Target, an L,D-transpeptidase catalytic domain-containing protein from Verrucomicrobiales: MRPSPANRTWPEADTRIEVSIQEQALTLFKNEERQFSVPVSTGAKGIGFSEGSYQTPTGRFVIRERIGEGAPLHTFFKGRRPLGIGSSQSEDAILTRILWLEGLDEENSNTYRRYIYFHGTHEEDLIGRPASHGCIRLNNGDMLNLFAQVPLFTRVDIIK

Starting design, a 63-residue minibinder: MSEEKQKALKLMVKIFLEVYETDDDDLFQRFAELYREVRKSEEISDELMERLKEFYEEAKKAQ

Backbone model:
Amino acid sequence: MRPSPANRTWPEADTRIEVSIQEQALTLFKNEERQFSVPVSTGAKGIGFSEGSYQTPTGRFVIRERIGEGAPLHTFFKGRRPLGIGSSQSEDAILTRILWLEGLDEENSNTYRRYIYFHGTHEEDLIGRPASHGCIRLNNGDMLNLFAQVPLFTRVDIIK
Amino acid sequence: MSEEKQKALKLMVKIFLEVYETDDDDLFQRFAELYREVRKSEEISDELMERLKEFYEEAKKAQ
Repeated sequence: MRPSPANRTWPEADTRIEVSIQEQALTLFKNEERQFSVPVSTGAKGIGFSEGSYQTPTGRFVIRERIGEGAPLHTFFKGRRPLGIGSSQSEDAILTRILWLEGLDEENSNTYRRYIYFHGTHEEDLIGRPASHGCIRLNNGDMLNLFAQVPLFTRVDIIK
Repeated sequence: MSEEKQKALKLMVKIFLEVYETDDDDLFQRFAELYREVRKSEEISDELMERLKEFYEEAKKAQ
């Protein structure tokens, strides 16, 4: 784990995401100016770093993969592959888009292999409360809008 | 997105994983500039792809 030197220009310098676990909210910044804030649903069992824990990791991350470009709103994903709209899976289904996180801290370095994403959900009525298996869920419209504005290597801070 | 750009971006992720832990600020800045060049390019030339591959080898040595 390396320190972040002052004045270092990040590859994606303009766009940054902040997720507040306490607030159950995601805020998008461009050039440090708030663009929007939307409610999210994070892990049902709070903050944590273990696979299978139903906990959302905290710290510093980057967007390592963007999946679902061009797919219709509410597209269902299984194994990161789009399967279409309609007969989607359980309430834990991954909908609309995937933004896949890479952890930048020692504590969260397993985040990518835990499959921690931003994604849309069938359970939009639970958005604003911790309800996921560890991912950060958004309303499907918000997920589509976020994805359109978040390039590869966007920095993400998830705070308590 | 073209197949060439997909390959370039996958390579950029590999390079990122090598360089984000480095103490070498110049190396990290050069990575950031290369990424911006790739992002702006609709098509990835053979020359740019070769520059990325060379940079990847450089990044691995800097570890």

The target's site combines an N-terminal loop (Arg2 to Asp14) with a neighboring surface that includes Val62, Arg64, Glu102, Leu104, Leu152 and Phe153. The binder faces it with its first two helices. All structures and binding effects described here are computed, not measured.

## Variant 1

What does F16W + Y35A + R36W do to the starting design? It is predicted to destabilize the complex severely, leaving no reliable pose. Originally, binder Phe16 nestles among the target's Trp10, Val62, Leu104 and Phe153, while binder Tyr35 and Arg36 hydrogen-bond to target backbone. Tryptophan may crowd position 16, and alanine discards Tyr35's ring and hydroxyl.

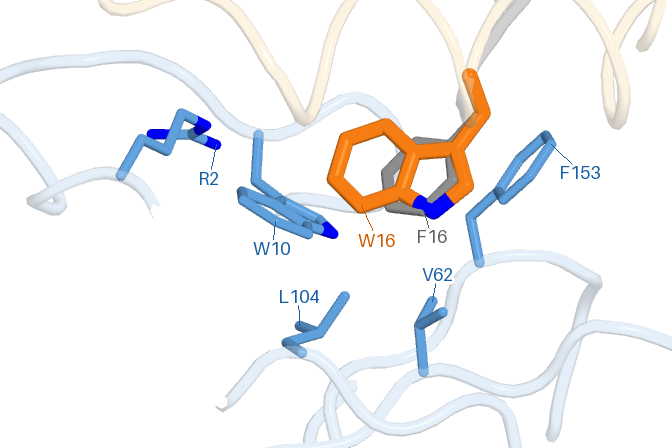
F16W overlaid on the earlier pose near target Trp10, Val62, Leu104 and Phe153, with the old side chain gray, the new orange and target residues blue. Each close-up shows one of several predicted models, with close polar atoms joined by dashes; a bond that most other predictions lack is treated as absent in the text.

## Variant 2

How does K10E + E18I + T22M fare? Predicted to stabilize the complex, it becomes the current lead. Binder Thr22 only grazed the target, whereas Met22 hydrogen-bonds through its backbone to target Arg8, as binder Tyr20 now does too. The connecting loop may sit better, though a backbone bond does not require methionine. Positions 10 and 18 make no lasting contact before or after.

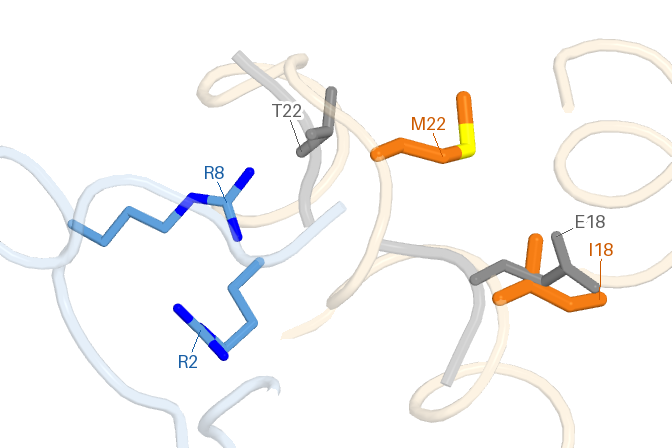
T22M and E18I, with target Arg2 and Arg8.

## Variant 3

What follows from D24N + D25E + A32P? Strong destabilization is predicted, with no dependable placement. In the lead, binder Asp24 brushes target Arg8, Asp25 forms a salt bridge with it, and Ala32 rests against target Pro11. Glutamate keeps the charge, so proline is the likelier problem: it lacks the backbone NH that the second helix needs.

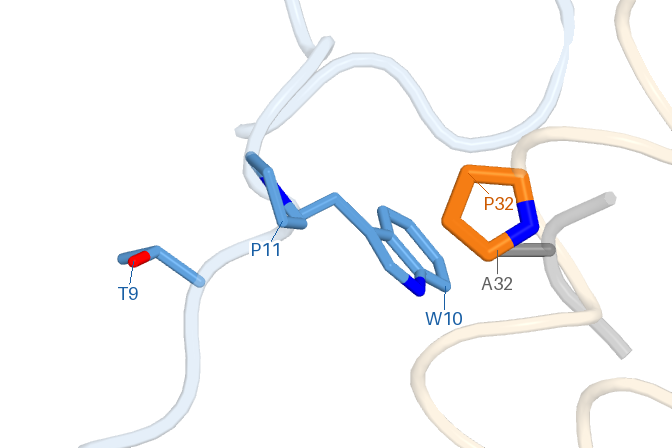
A32P beside target Thr9, Trp10 and Pro11.

## Variant 4

And M12F + D25N + F31D? The model predicts a far less stable complex and cannot settle on a pose. The lead's Met12 and Phe31 both touch target Phe153, and Phe31 also meets Pro11. Aspartate in this nonpolar patch is probably costly, while Asn25 gives up the charge that paired with target Arg8.

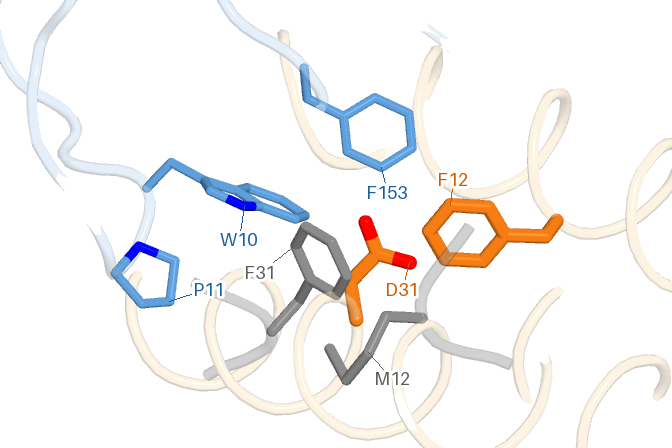
F31D and M12F near target Trp10, Pro11 and Phe153.

## Variant 5

Where does E21L + D25E + R39K land? Predicted stability is about the same, so the lead stays. Binder Glu25 and Lys39 preserve the salt bridges to target Arg8 and Glu12, suggesting that charge matters more here than exact shape. Leu21 gains contact with target Arg2, while position 39 loses its contact with target Pro151.

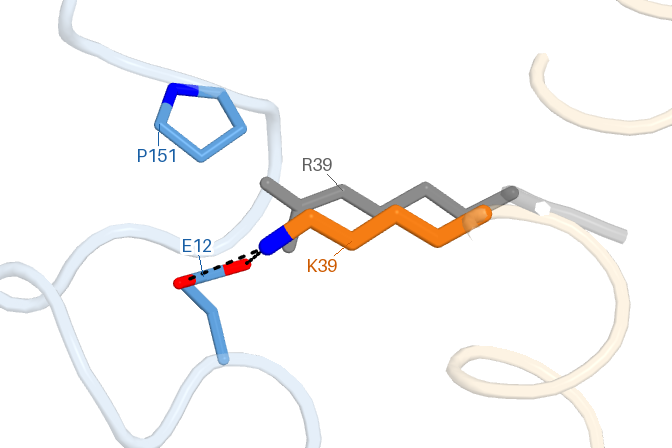
R39K with target Glu12 and Pro151.

## Variant 6

What about F28L + A32I + R36S on the second helix? This is predicted to destabilize the complex greatly, and no convincing pose emerges. The lead's Phe28 lies against target Arg8, Trp10 and Pro11, and its Arg36 bonds to that loop's backbone. Leucine offers less flat surface, serine has less reach, and isoleucine may crowd target Pro11 where Ala32 fits.

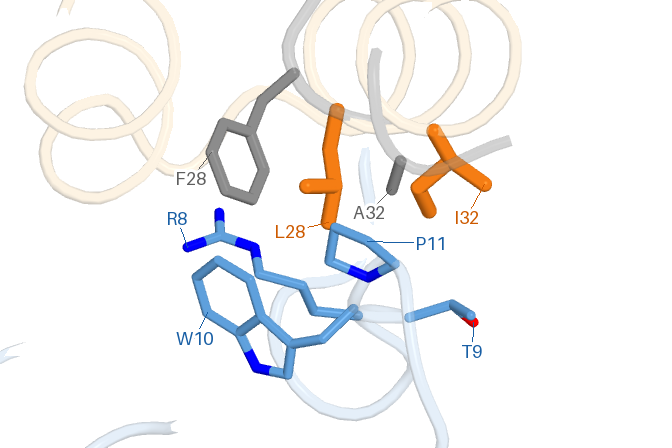
F28L and A32I along the target loop from Arg8 to Pro11.

## Variant 7

How does the complex respond to E21D + F28I + R39V? It is predicted to be heavily destabilized, its arrangement uncertain. Binder Glu21 hardly touches the target, so the other changes look more important. Isoleucine removes the ring facing target Trp10 and Pro11, and valine cannot reproduce Arg39's salt bridge to target Glu12.

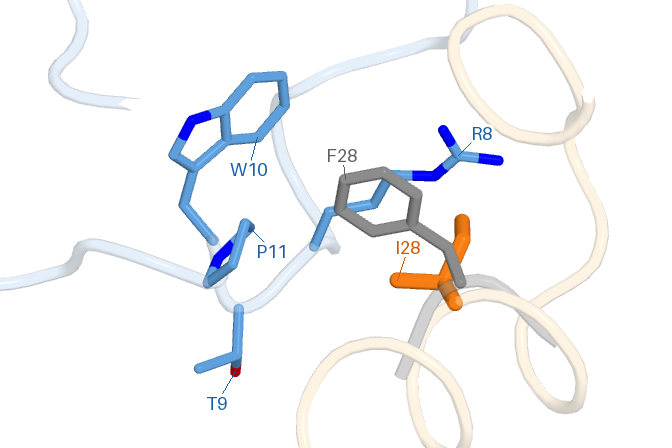
F28I overlaid on the earlier pose beside target Arg8, Trp10 and Pro11.

## Variant 8

What comes of L9F + V13Q + E21D on the first helix? Predicted stability falls sharply, and the binder shifts. Its Asp21 gains salt bridges to target Arg2 and Arg64, and Gln13 bonds to target Arg66's backbone. However, position 9 leaves target Leu152, positions 12 and 13 leave Phe153, and Phe16 leaves Val62. The polar gains apparently cannot repay the lost packing.

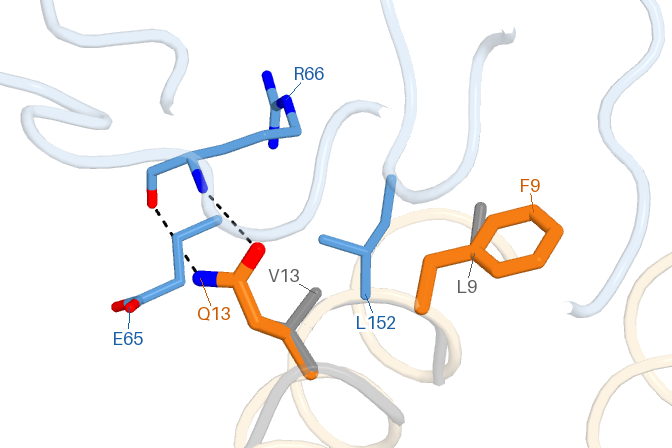
V13Q and L9F, with the old binder overlaid on the new pose, near target Glu65, Arg66 and Leu152.

## Variant 9

What is the effect of V19A + Q29H + Y35W? A large destabilization is predicted, without a trustworthy pose. The lead's Val19 and Gln29 are peripheral, but Tyr35 touches target Pro11 and Phe153 and hydrogen-bonds to Leu152's backbone. Tryptophan is wider and lacks the hydroxyl, so it may fit poorly.

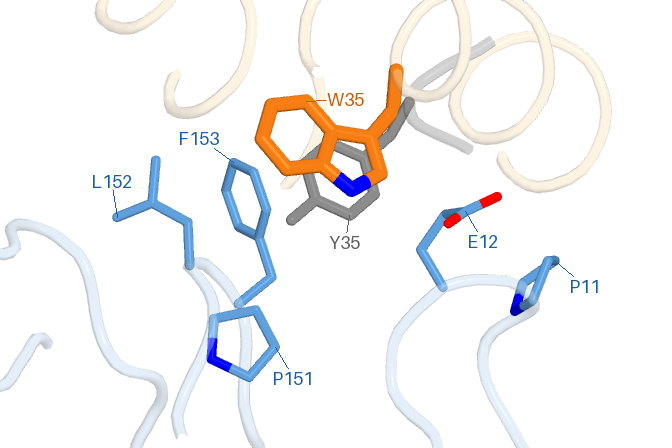
Y35W among target Pro11, Leu152 and Phe153.

## Variant 10

How does L9A + L17V + Y20H compare? It is predicted to destabilize the complex substantially, with no clear docking position. The lead's Leu9 covers target Leu152, and Leu17 meets target Arg64 and Glu102. Its Tyr20 contacts target Trp10 and Leu104, bonding to the latter's backbone. All three replacements are smaller and probably leave gaps.

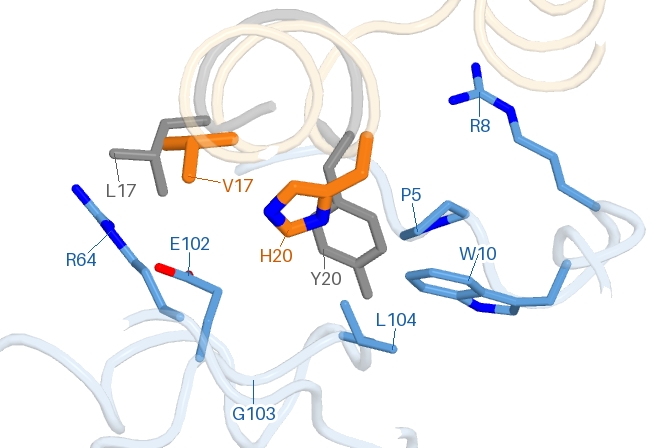
Y20H and L17V near target Trp10, Arg64, Glu102 and Leu104.

## Variant 11

What happens with E21Y + D23Q + F28W? The changes are predicted to stabilize the complex, making this the current lead. Unlike the glutamate it replaces, binder Tyr21 lies against target Arg2 and Pro5 and hydrogen-bonds to Glu102. Trp28 keeps the old ring's contacts and adds a bond to target Thr9's backbone, plausibly through its indole NH. Position 23 still only skims target Arg8. Together, the gains seem to outweigh the loss of bonds from binder Tyr35 and Arg36 to target backbone.

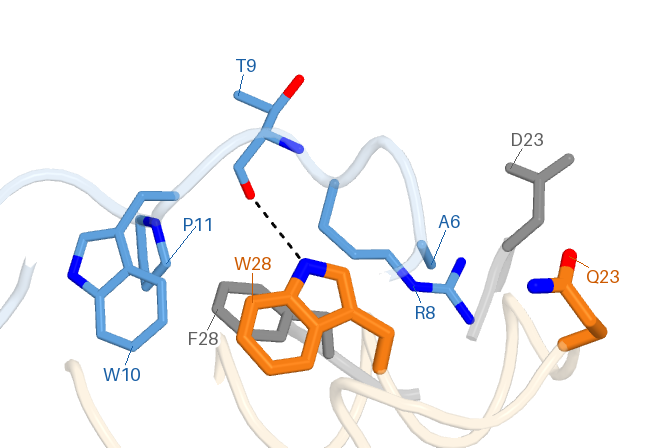
F28W and D23Q with target Arg8, Thr9, Trp10 and Pro11.

## Variant 12

What does L9M + D25I + R39L do to this lead? The prediction is major destabilization and no reliable pose. The lead's Asp25 pairs with target Arg8, and its Arg39 now pairs with target Asp14. Nonpolar replacements erase both salt bridges, which probably matters more than swapping leucine for methionine beside target Leu152.

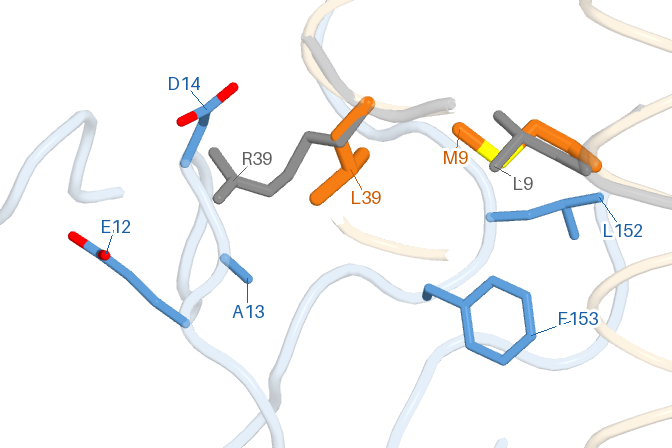
R39L and L9M overlaid on the earlier pose near target Glu12, Asp14 and Leu152.

## Variant 13

And L17Q + M22D + R39D? These are predicted to destabilize the complex considerably. Binder Gln17 still touches target Arg64, and Asp22 keeps the backbone bond to target Arg8. Asp39 bonds to target Asp14's backbone, but puts a negative charge beside that acid, likely turning attraction into repulsion. Binder Phe16 and Trp28 also lose contact with target Val62 and Pro11, respectively.

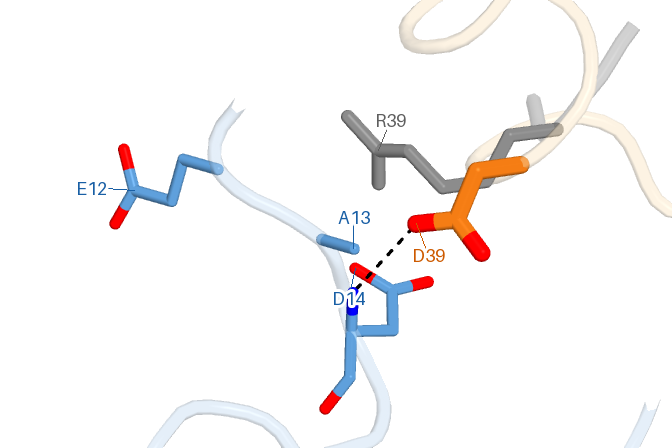
R39D beside target Glu12, Ala13 and Asp14.

## Variant 14

How does F16K + D24R + A32S turn out? The complex is predicted to be greatly destabilized, its pose unresolved. Lysine replaces the binder's Phe16 ring with a charge amid target Trp10, Val62, Leu104 and Phe153, probably an expensive burial. Binder Arg24 may also repel target Arg8, and Ser32 adds polarity against target Pro11.

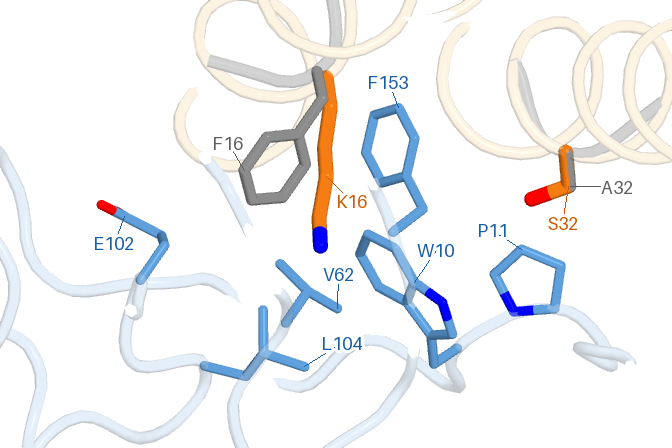
F16K and A32S overlaid on the earlier pose near target Trp10, Pro11, Val62, Leu104 and Phe153.

## Variant 15

Where does V13A + M22F + Y35S leave the complex? It is predicted to be far less stable, with no credible placement. The lead's Val13 and Tyr35 both touch target Phe153, so shrinking them likely uncovers that ring. Met22 binds target Arg8 through its backbone, which says little about phenylalanine's effect.

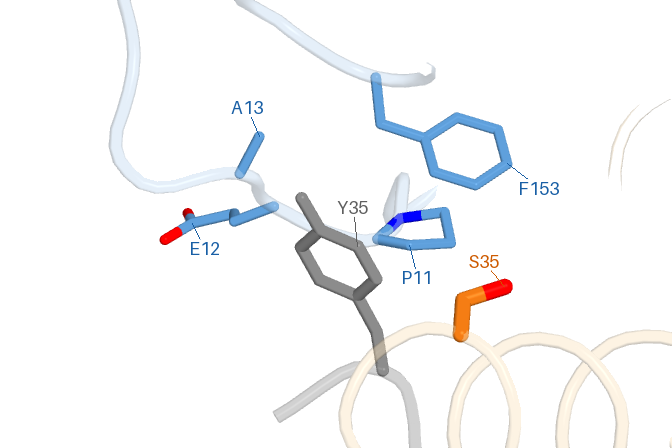
Y35S near target Pro11 and Phe153.

## Variant 16

What results from L9F + A32S + R39Y? Severe destabilization is predicted, the pose is doubtful, and the lead stays. Binder Tyr39 cannot keep arginine's salt bridge to target Asp14. Phe9 may fit target Leu152 less well than leucine, and Ser32 may suit target Pro11 less than alanine.

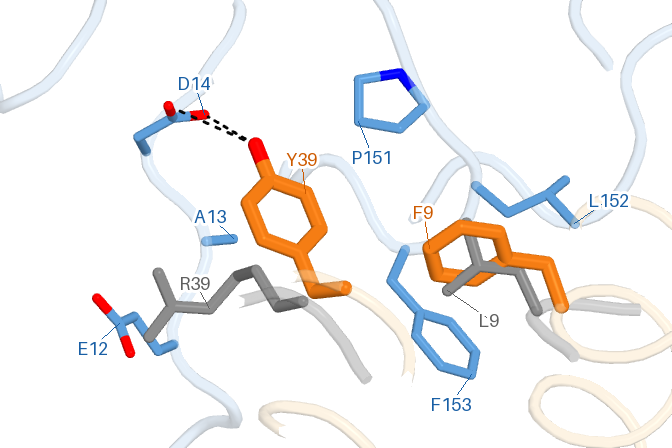
R39Y and L9F near target Glu12, Asp14 and Leu152.

## The resulting design

The best design overall is variant 11, carrying K10E + E18I + T22M and E21Y + D23Q + F28W: MSEEKQKALELMVKIFLIVYYMQDDDLWQRFAELYREVRKSEEISDELMERLKEFYEEAKKAQ

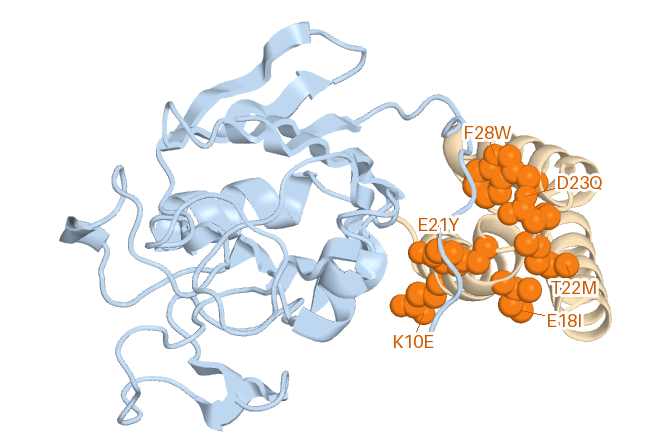
The whole final complex, with the target pale blue, the binder pale orange and side chains that differ from the start as orange spheres.

## What this target wants

Because changes came in threes, each position's preference is an inference. The predictions favor a nonpolar center, with binder Phe16 among target Trp10, Val62 and Leu104, binder Met12, Val13, Phe31 and Tyr35 around target Phe153, and Leu9 against target Leu152.

Along the target's N-terminal loop, they favor aromatics that can also hydrogen-bond (binder Tyr20, Tyr21 and Trp28), a small alanine at 32, and a connecting loop whose backbone reaches target Arg8. At the edges, they favor an acid at binder position 25 for target Arg8 and a base at 39 for target Glu12 or Asp14.

The modelled outcomes argue against burying charge at binder positions 16 or 31, shrinking the central side chains, enlarging 16 or 35 to tryptophan, removing the ring at 28, placing proline at 32, and neutralizing or reversing either edge charge.